# Substitutions in a minibinder against an archaeal thymine-DNA glycosylase

The starting design is a 65-residue helical minibinder that the modelling cannot place on its target with any confidence. That target is thymine-DNA glycosylase from Candidatus Bathyarchaeota archaeon, possibly a single domain of the protein. All structures and binding effects here are computed estimates, which only experiments could confirm.

Target sequence: MDILRKEFPRPKWITPIKDPFETLIITIISQNTNDRNTARAFEKLSNAFQIAPQALANAETTEIEECLKVAGLYRNKAKVIKEVSRIILEDLGGSLEKILNMPLDEARRALMQLPGVGAKTADVVLLFAAKKPTIPVDTHVNRVSKRLGLAPVDGDYEKVRKALQRLYPPEDYLDAHIFLILLGRKFCRARNPLCRQCPVSSLCPSRKV

Starting binder sequence: NKFEKLTFDEMLDLMEKLLEKVEKGDEKAIEELKELAKTMIEKMPDDESFGIIIGFLIFIKRVLQ

Folding the sequences together gives this model.
Amino acid sequence: MDILRKEFPRPKWITPIKDPFETLIITIISQNTNDRNTARAFEKLSNAFQIAPQALANAETTEIEECLKVAGLYRNKAKVIKEVSRIILEDLGGSLEKILNMPLDEARRALMQLPGVGAKTADVVLLFAAKKPTIPVDTHVNRVSKRLGLAPVDGDYEKVRKALQRLYPPEDYLDAHIFLILLGRKFCRARNPLCRQCPVSSLCPSRKV
Amino acid sequence: NKFEKLTFDEMLDLMEKLLEKVEKGDEKAIEELKELAKTMIEKMPDDESFGIIIGFLIFIKRVLQ
Repeated sequence: MDILRKEFPRPKWITPIKDPFETLIITIISQNTNDRNTARAFEKLSNAFQIAPQALANAETTEIEECLKVAGLYRNKAKVIKEVSRIILEDLGGSLEKILNMPLDEARRALMQLPGVGAKTADVVLLFAAKKPTIPVDTHVNRVSKRLGLAPVDGDYEKVRKALQRLYPPEDYLDAHIFLILLGRKFCRARNPLCRQCPVSSLCPSRKV
Repeated sequence: NKFEKLTFDEMLDLMEKLLEKVEKGDEKAIEELKELAKTMIEKMPDDESFGIIIGFLIFIKRVLQ
């Protein structure tokens, strides 16, 4: 981790996020949608509504749909967003705090009971909003960890997550997650990896010279 | 647009520098950060950086209010 922190210092704009509901909404929008359209959809939604359970639970589904049109599956996402917001408002006292104060495994299971929330979405909310020790596995984390030999090549989401979590102390999970993403963006690309420029090339069993 | 020639990674580097100025009380940097943030939303890469993009978008929302 110390060598990695020298090569990829955590950017200041990646600070711990304090709004778990906003994190949940952005993450739902991002499903099956690229980063550009996720950003556009979230900007439109936040201009039209406060990103809060009461505002979104009370919004008309068609108004939410209009904000999300640039994102894939926008009719389903609008229904999910409204339903999740209503559950949080009416059943959870208006916030995710009750869930996020549970022990990690219990909190993770409770989040996954929400509509449209799978393991990856739950892990993002837990790590970024609640500072809980879990490592979300996105496409960069999956590819880079497998190429580096940190996770089994044929591992599914949970096998990759658990393999990475065995390698790092829990306090390092956010930095480990960010490093794998930055490495995958800048060097260990899906196509034409830049192994000659990669700062961990000498340690990489998949290195292409 | 004064940011048009920058790559997205160069815009991230500029955002880091502007944040340092804002922390030191440079109020002019706040307006430049808002303009940069709008350009970054428009020029967002066609990529999937799930964990990073979530943190970035929440930060950008705070800047744009």

Each trial makes one or more substitutions in the best design so far and is compared with that design.

## Trial 1: F50R

F50R is computed to be negative for binding relative to the starting design. It exchanges an aromatic ring in the binder's third helix for a long, positively charged side chain. Neither version has a reliable pose, so contacts cannot explain the loss, and F50 stays.

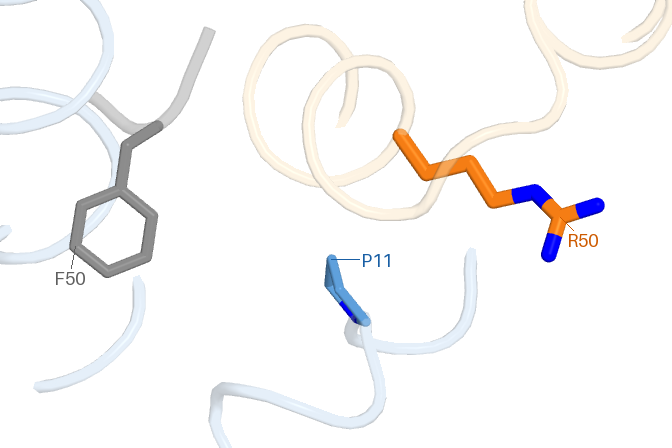
F50R near target P11, with the old binder laid onto the new pose; the old side chain is gray, the new one orange and the target's residues blue. Dashes in these pictures mark polar contacts in a single prediction; the text follows the consensus of the predictions, so the two can differ.

## Trial 2: F56L

After F56L, the binder is predicted to gain affinity over the starting design. It now takes up a definite pose, with L56, in the third helix, resting against target W13. Leucine keeps the position hydrophobic with less bulk, which may let the helix settle against the target, though there is no earlier pose for comparison. F56L is carried forward.

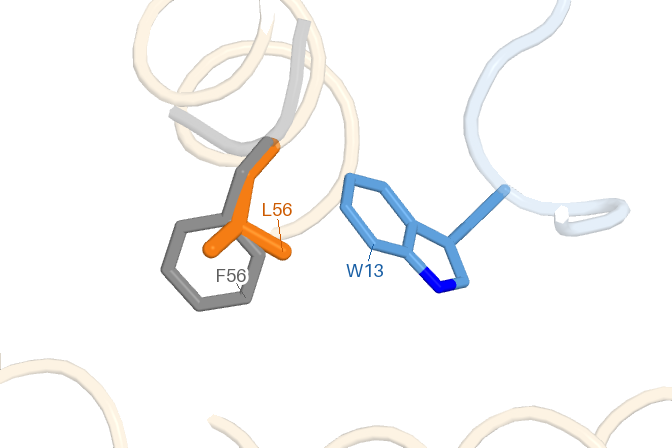
F56L beside target W13.

## Trial 3: E48M

The calculations indicate that E48M favors complex formation. In the loop before the binder's third helix, E48 lies against target N34, whereas M48 packs against target R185 and makes a backbone hydrogen bond to target D35. Removing a negative charge near that aspartate plausibly helps, and methionine can lie along the aliphatic part of an arginine.

The neighbouring contacts shift too. Binder P45 and D47 lose backbone hydrogen bonds to target R36 and D35, while binder I41 meets target A39 and R40, and binder E42 forms a salt bridge with that arginine. E48M is kept.

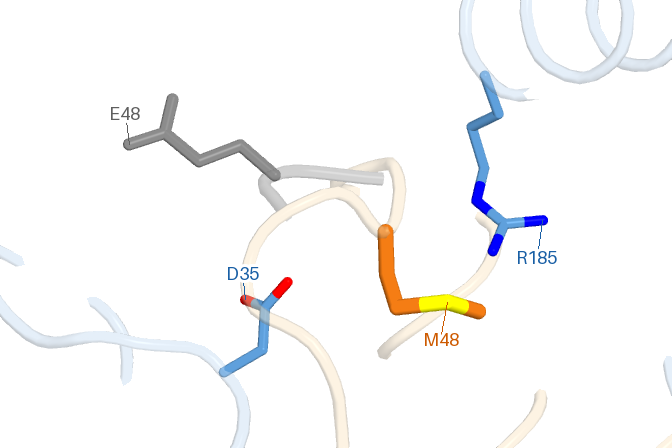
E48M with target D35 and R185, the old binder laid onto the new pose.

## Trial 4: K61I

With K61I in place, predicted binding falls sharply. K61, late in the binder's third helix, forms a salt bridge with target E22 and lies across target F42 and S46. With isoleucine there, the binder no longer has a dependable pose. Lysine offers both a long hydrocarbon stem and a terminal charge, and the short, branched isoleucine probably fails for lack of that reach and charge. K61 stays.

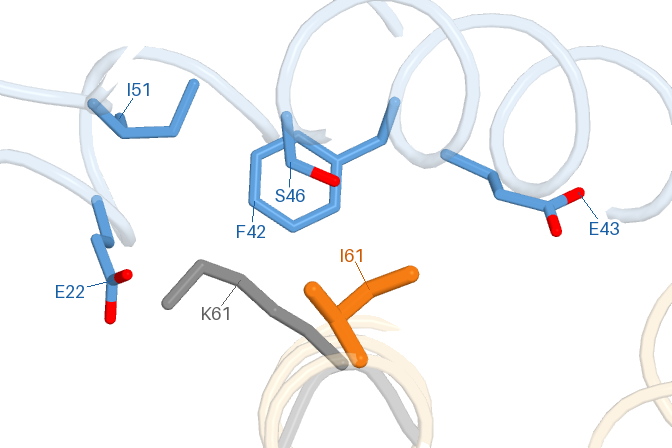
K61I among target E22, F42, E43, S46 and I51.

## Trial 5: I58Q

With I58Q, the modelled association with the target improves. I58, in the binder's third helix, packs against target E22 and I26. Glutamine keeps the E22 contact and adds hydrogen bonds to target T23 and the backbone of target D19. The likely lesson is that this site has polar groups which an amide can satisfy and a hydrocarbon can only cover.

Binder R62 also gains a salt bridge with target E22, binder S49 a hydrogen bond to target D138, and binder I54 a contact with target I17, although binder F59 leaves target W13. The best design so far is now F56L/E48M/I58Q.

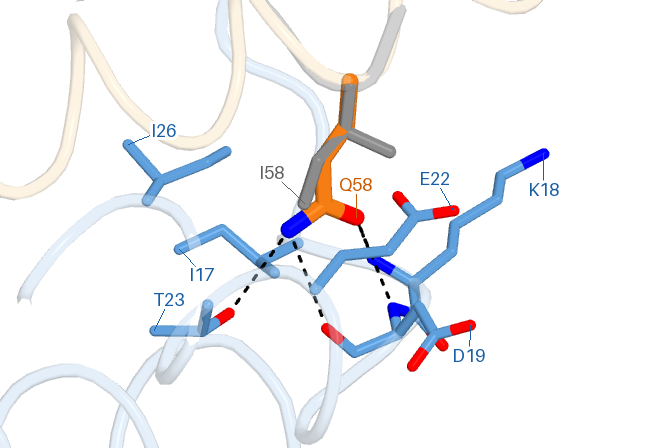
I58Q with target I17, K18, D19, E22, T23 and I26.

## Trial 6: D46A

D46A seems to leave predicted affinity about where it was. Either side chain at this binder loop position touches target N34, and A46 adds a backbone-to-backbone hydrogen bond with target D35. Nearby binder backbone gains bonds to target R36 and R40, but binder E42 loses its salt bridge and a little packing goes too. These changes may cancel, and the carboxylate appears dispensable. D46A is not adopted.

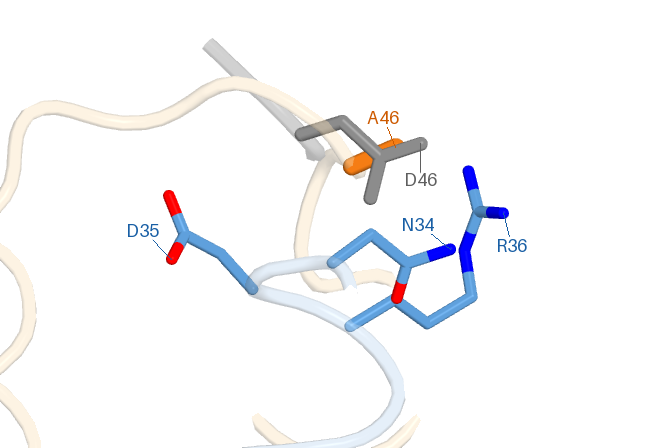
D46A beside target N34, D35 and R36.

## Trial 7: F50L

Computed against the best design so far, F50L is essentially flat for binding. Binder F50 sits against target T27, K120 and V124, with a backbone hydrogen bond to target D138. Leucine retains only the T27 and V124 contacts. Binder S49 trades its bond to target D138 for a backbone bond to target D35, and binder E16 gains one to target W13. Given the earlier result with arginine, hydrophobic character probably matters more here than the ring itself. F50 is retained.

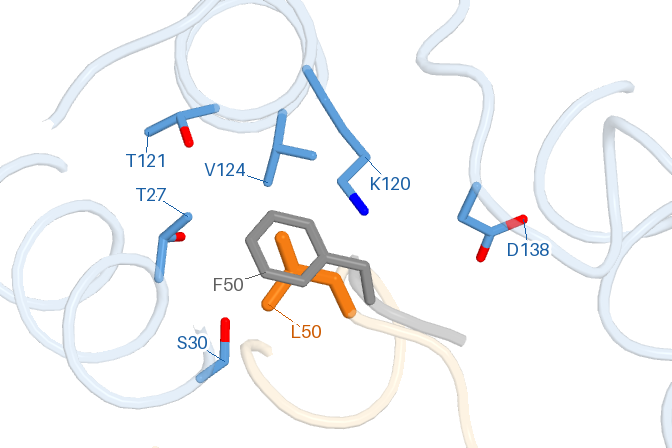
F50L with target T27, S30, K120, T121, V124 and D138.

## Trial 8: S49T

After S49T, the binder is expected to show a large loss in affinity. S49, just ahead of the binder's third helix, hydrogen-bonds to target D138 and touches target I181; threonine keeps only the latter. Backbone bonds from binder D47 to target H140 and from binder F50 to target D138 also disappear.

The serine's bond is lost at little cost in the F50L variant, so its absence alone is an unlikely explanation. More plausibly, the added methyl group disturbs how the whole loop sits. S49 stays.

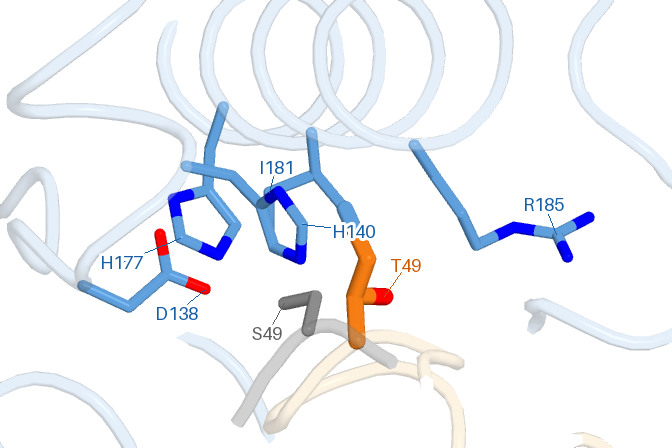
S49T with target D138, H140, H177, I181 and R185.

## Trial 9: D46T

The calculations find D46T roughly neutral toward complex formation. Threonine keeps the contact with target N34, reaches target R36 and, like alanine, makes a backbone bond to target D35. Again binder M44 and P45 gain backbone bonds to target R36 while binder E42 loses its salt bridge to target R40. This part of the loop seems to tolerate different small side chains, and D46 remains.

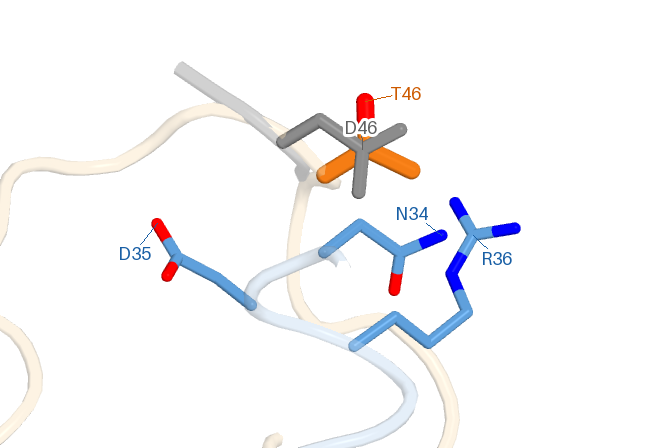
D46T beside target N34, D35 and R36.

## Trial 10: S49N

With S49N in place, computed binding drops. Asparagine preserves both the hydrogen bond to target D138 and the packing against target I181, so its own contacts do not explain the result. Binder D46 gains a salt bridge with target R36, but binder E42 loses its own, and the backbone bond from binder D47 to target H140 goes, as it does with threonine. A larger side chain may displace the loop in this setting. The substitution is set aside.

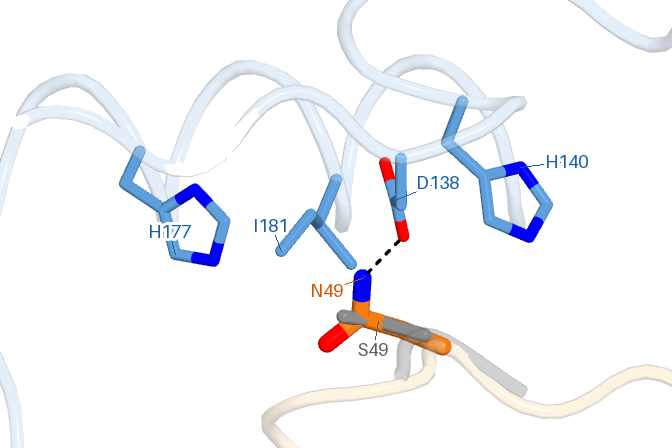
S49N with target D138, H140, H177 and I181.

## Trial 11: E16Y/M44W/G51M

With E16Y/M44W/G51M, the predicted association deteriorates badly, and no reliable pose remains. Beforehand, E16 in the binder's first helix touches target P11 and K12 and bonds to the K12 backbone. Binder M44, in the loop, lies on target D35, R36 and A39, and binder G51, in the third helix, only grazes target I17, V124 and F128. All three substitutions add bulk at the interface, so crowding is a reasonable guess, but none can be singled out. None is kept.

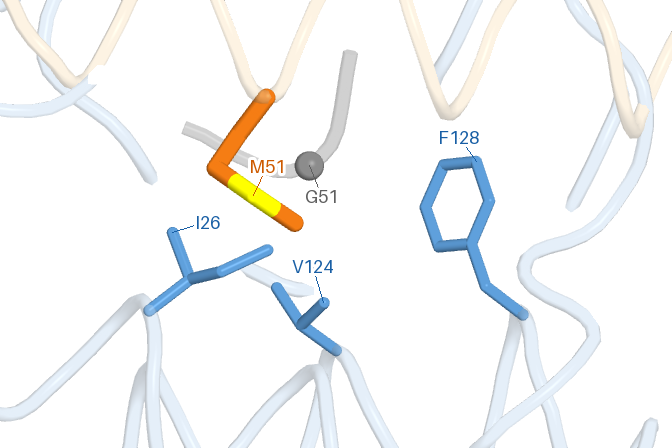
G51M near target I26, V124 and F128, with the variant laid onto the earlier design's pose.

## Trial 12: D9E

In the model, D9E leaves affinity much as it was. Aspartate and glutamate at this position in the binder's first helix both form a salt bridge with target R185, which is presumably flexible enough to meet either. Elsewhere, binder M44 and D46 gain polar contacts with target R36, while binder S49 and I54 lose their contacts with target D138 and I17, respectively. D9 stays.

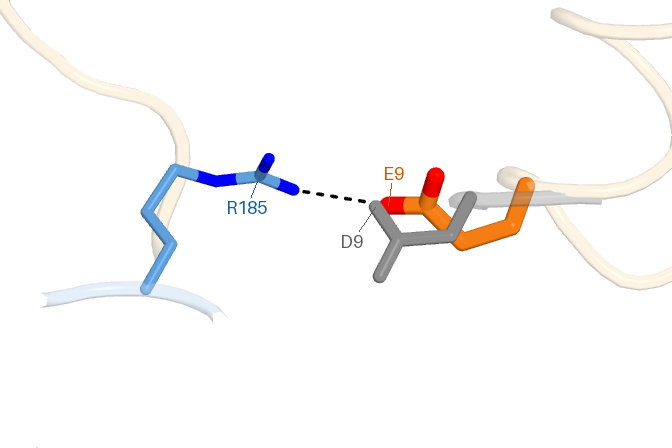
D9E beside target R185.

## Trial 13: E20A/E42P/L57S

E20A/E42P/L57S computes as negative for binding against the best design so far. In the binder's first helix, A20 sits against target K12, which the glutamate only brushes. In the second, P42 replaces a salt bridge to target R40 with a backbone bond to target R36. In the third, L57 covers target I26, T38, A39 and F42, whereas serine reaches only F42.

Leaving that largely hydrophobic patch underfilled is a plausible cost, but so is putting proline in a helix, and the trial cannot separate them. All three are dropped.

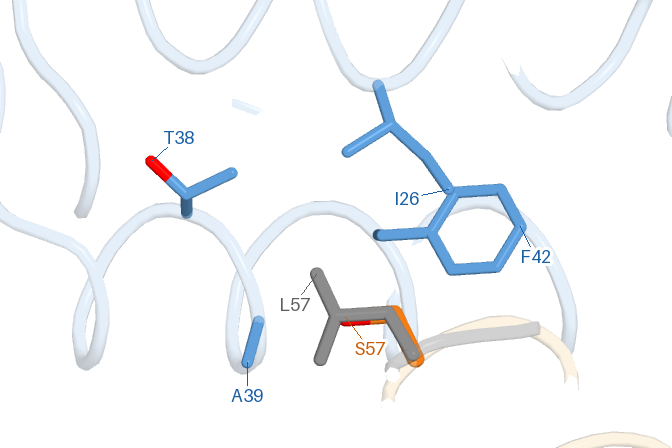
L57S with target I26, T38, A39 and F42.

## Trial 14: Q58N

After Q58N, the binder is predicted to lose a great deal of affinity. Asparagine has the same amide on a stem one methylene shorter. It hydrogen-bonds to target E22 and gives up glutamine's bonds to target T23 and the D19 backbone. Binder R62 loses its salt bridge with target E22, and binder S49 its bond to target D138. Polarity alone is apparently not enough, and the amide needs the length to reach its partners. Q58 stays.

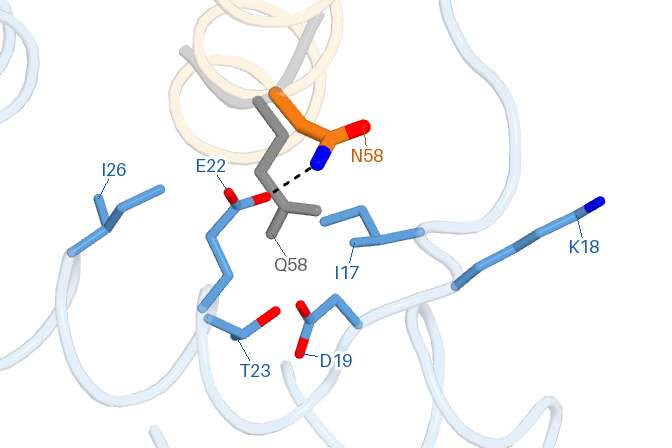
Q58N with target I17, K18, D19, E22, T23 and I26.

## Trial 15: M48W

The calculations suggest that M48W disfavors complex formation. In the best design so far, binder M48 makes only light contact with target D35, H140 and R185. Tryptophan packs against target W13 and R185, but binder E16 loses target P11, binder E23 its salt bridge with target K12, and binder F50 its backbone bond to target D138. The rigid ring may win local contact by nudging the rest of the binder out of position. M48 is retained.

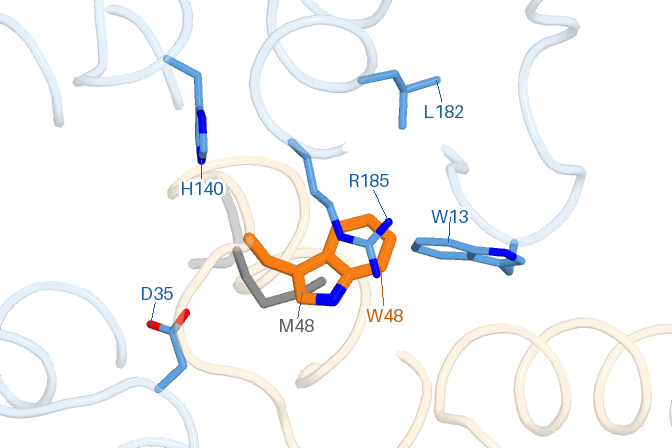
M48W with target W13, D35, H140, L182 and R185.

## Trial 16: S49N/G51S/I53T

With S49N/G51S/I53T in place, predicted binding rises. Binder N49 keeps the serine's contacts with target D138 and I181, and adds a hydrogen bond to target H140 and a backbone bond to target D35. In the binder's third helix, S51 packs against target F128 and hydrogen-bonds to target H177, where glycine hardly made contact. Binder T53 lies against target D35 as isoleucine did, but now offers it a hydrogen bond. Binder D46 gains a salt bridge with target R36 as binder E42 loses its bridge to target R40.

Small polar groups appear to suit this cluster of target aspartates and histidines. Since S49N alone is unfavorable, the gain must involve one or both of the other substitutions, but their shares are unknown. All three are carried forward.

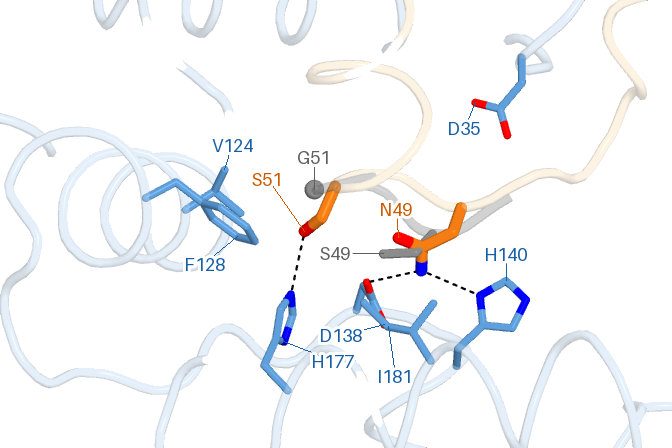
S49N and G51S with target D35, V124, F128, D138, H140, H177 and I181.

## The resulting design

The best design overall is E48M/S49N/G51S/I53T/F56L/I58Q. It has a confidently modelled interface and is predicted to bind far better than the starting design.

Final binder sequence: NKFEKLTFDEMLDLMEKLLEKVEKGDEKAIEELKELAKTMIEKMPDDMNFSITIGLLQFIKRVLQ

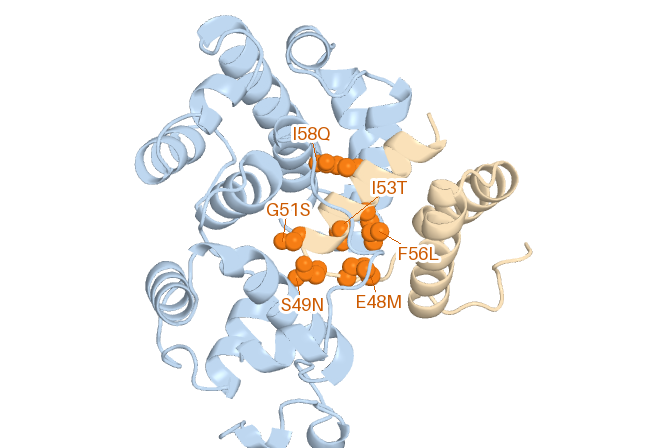
The whole final complex, with the target pale blue, the binder pale orange and the side chains that differ from the start as orange spheres.

## What this target wants from a binder

The predictions favor an interface carried by the binder's third helix and the loop leading into it. Late in that helix they favor long polar side chains: Q58 to reach target T23 and the backbone of target K18 and D19, and K61 and R62 to pair with the acidic patch around target E22. Hydrophobic residues suit the middle, with binder F50 (or leucine) on target T27 and V124, I52 on target W13 and I181, and I54 and L57 around target I26. Leucine is preferred to phenylalanine at binder position 56, although it has no direct contact in the final model.

Where the loop meets the helix, the models favor a flexible methionine at binder position 48 and, as a set, N49, S51 and T53 facing target D35, D138, H140 and H177. The first helix supports this with binder D9 (or glutamate) paired to target R185, L12 and M15 against target W13, and E23 paired to target K12. Binder position 46 is forgiving.

The predictions argue against isoleucine at binder position 61, a shorter amide at 58, arginine at 50, tryptophan at 48, and either threonine at 49 or asparagine there without its accompanying substitutions. They also give reason to avoid adding bulk at several interface positions at once, or combining a helix proline with the loss of L57.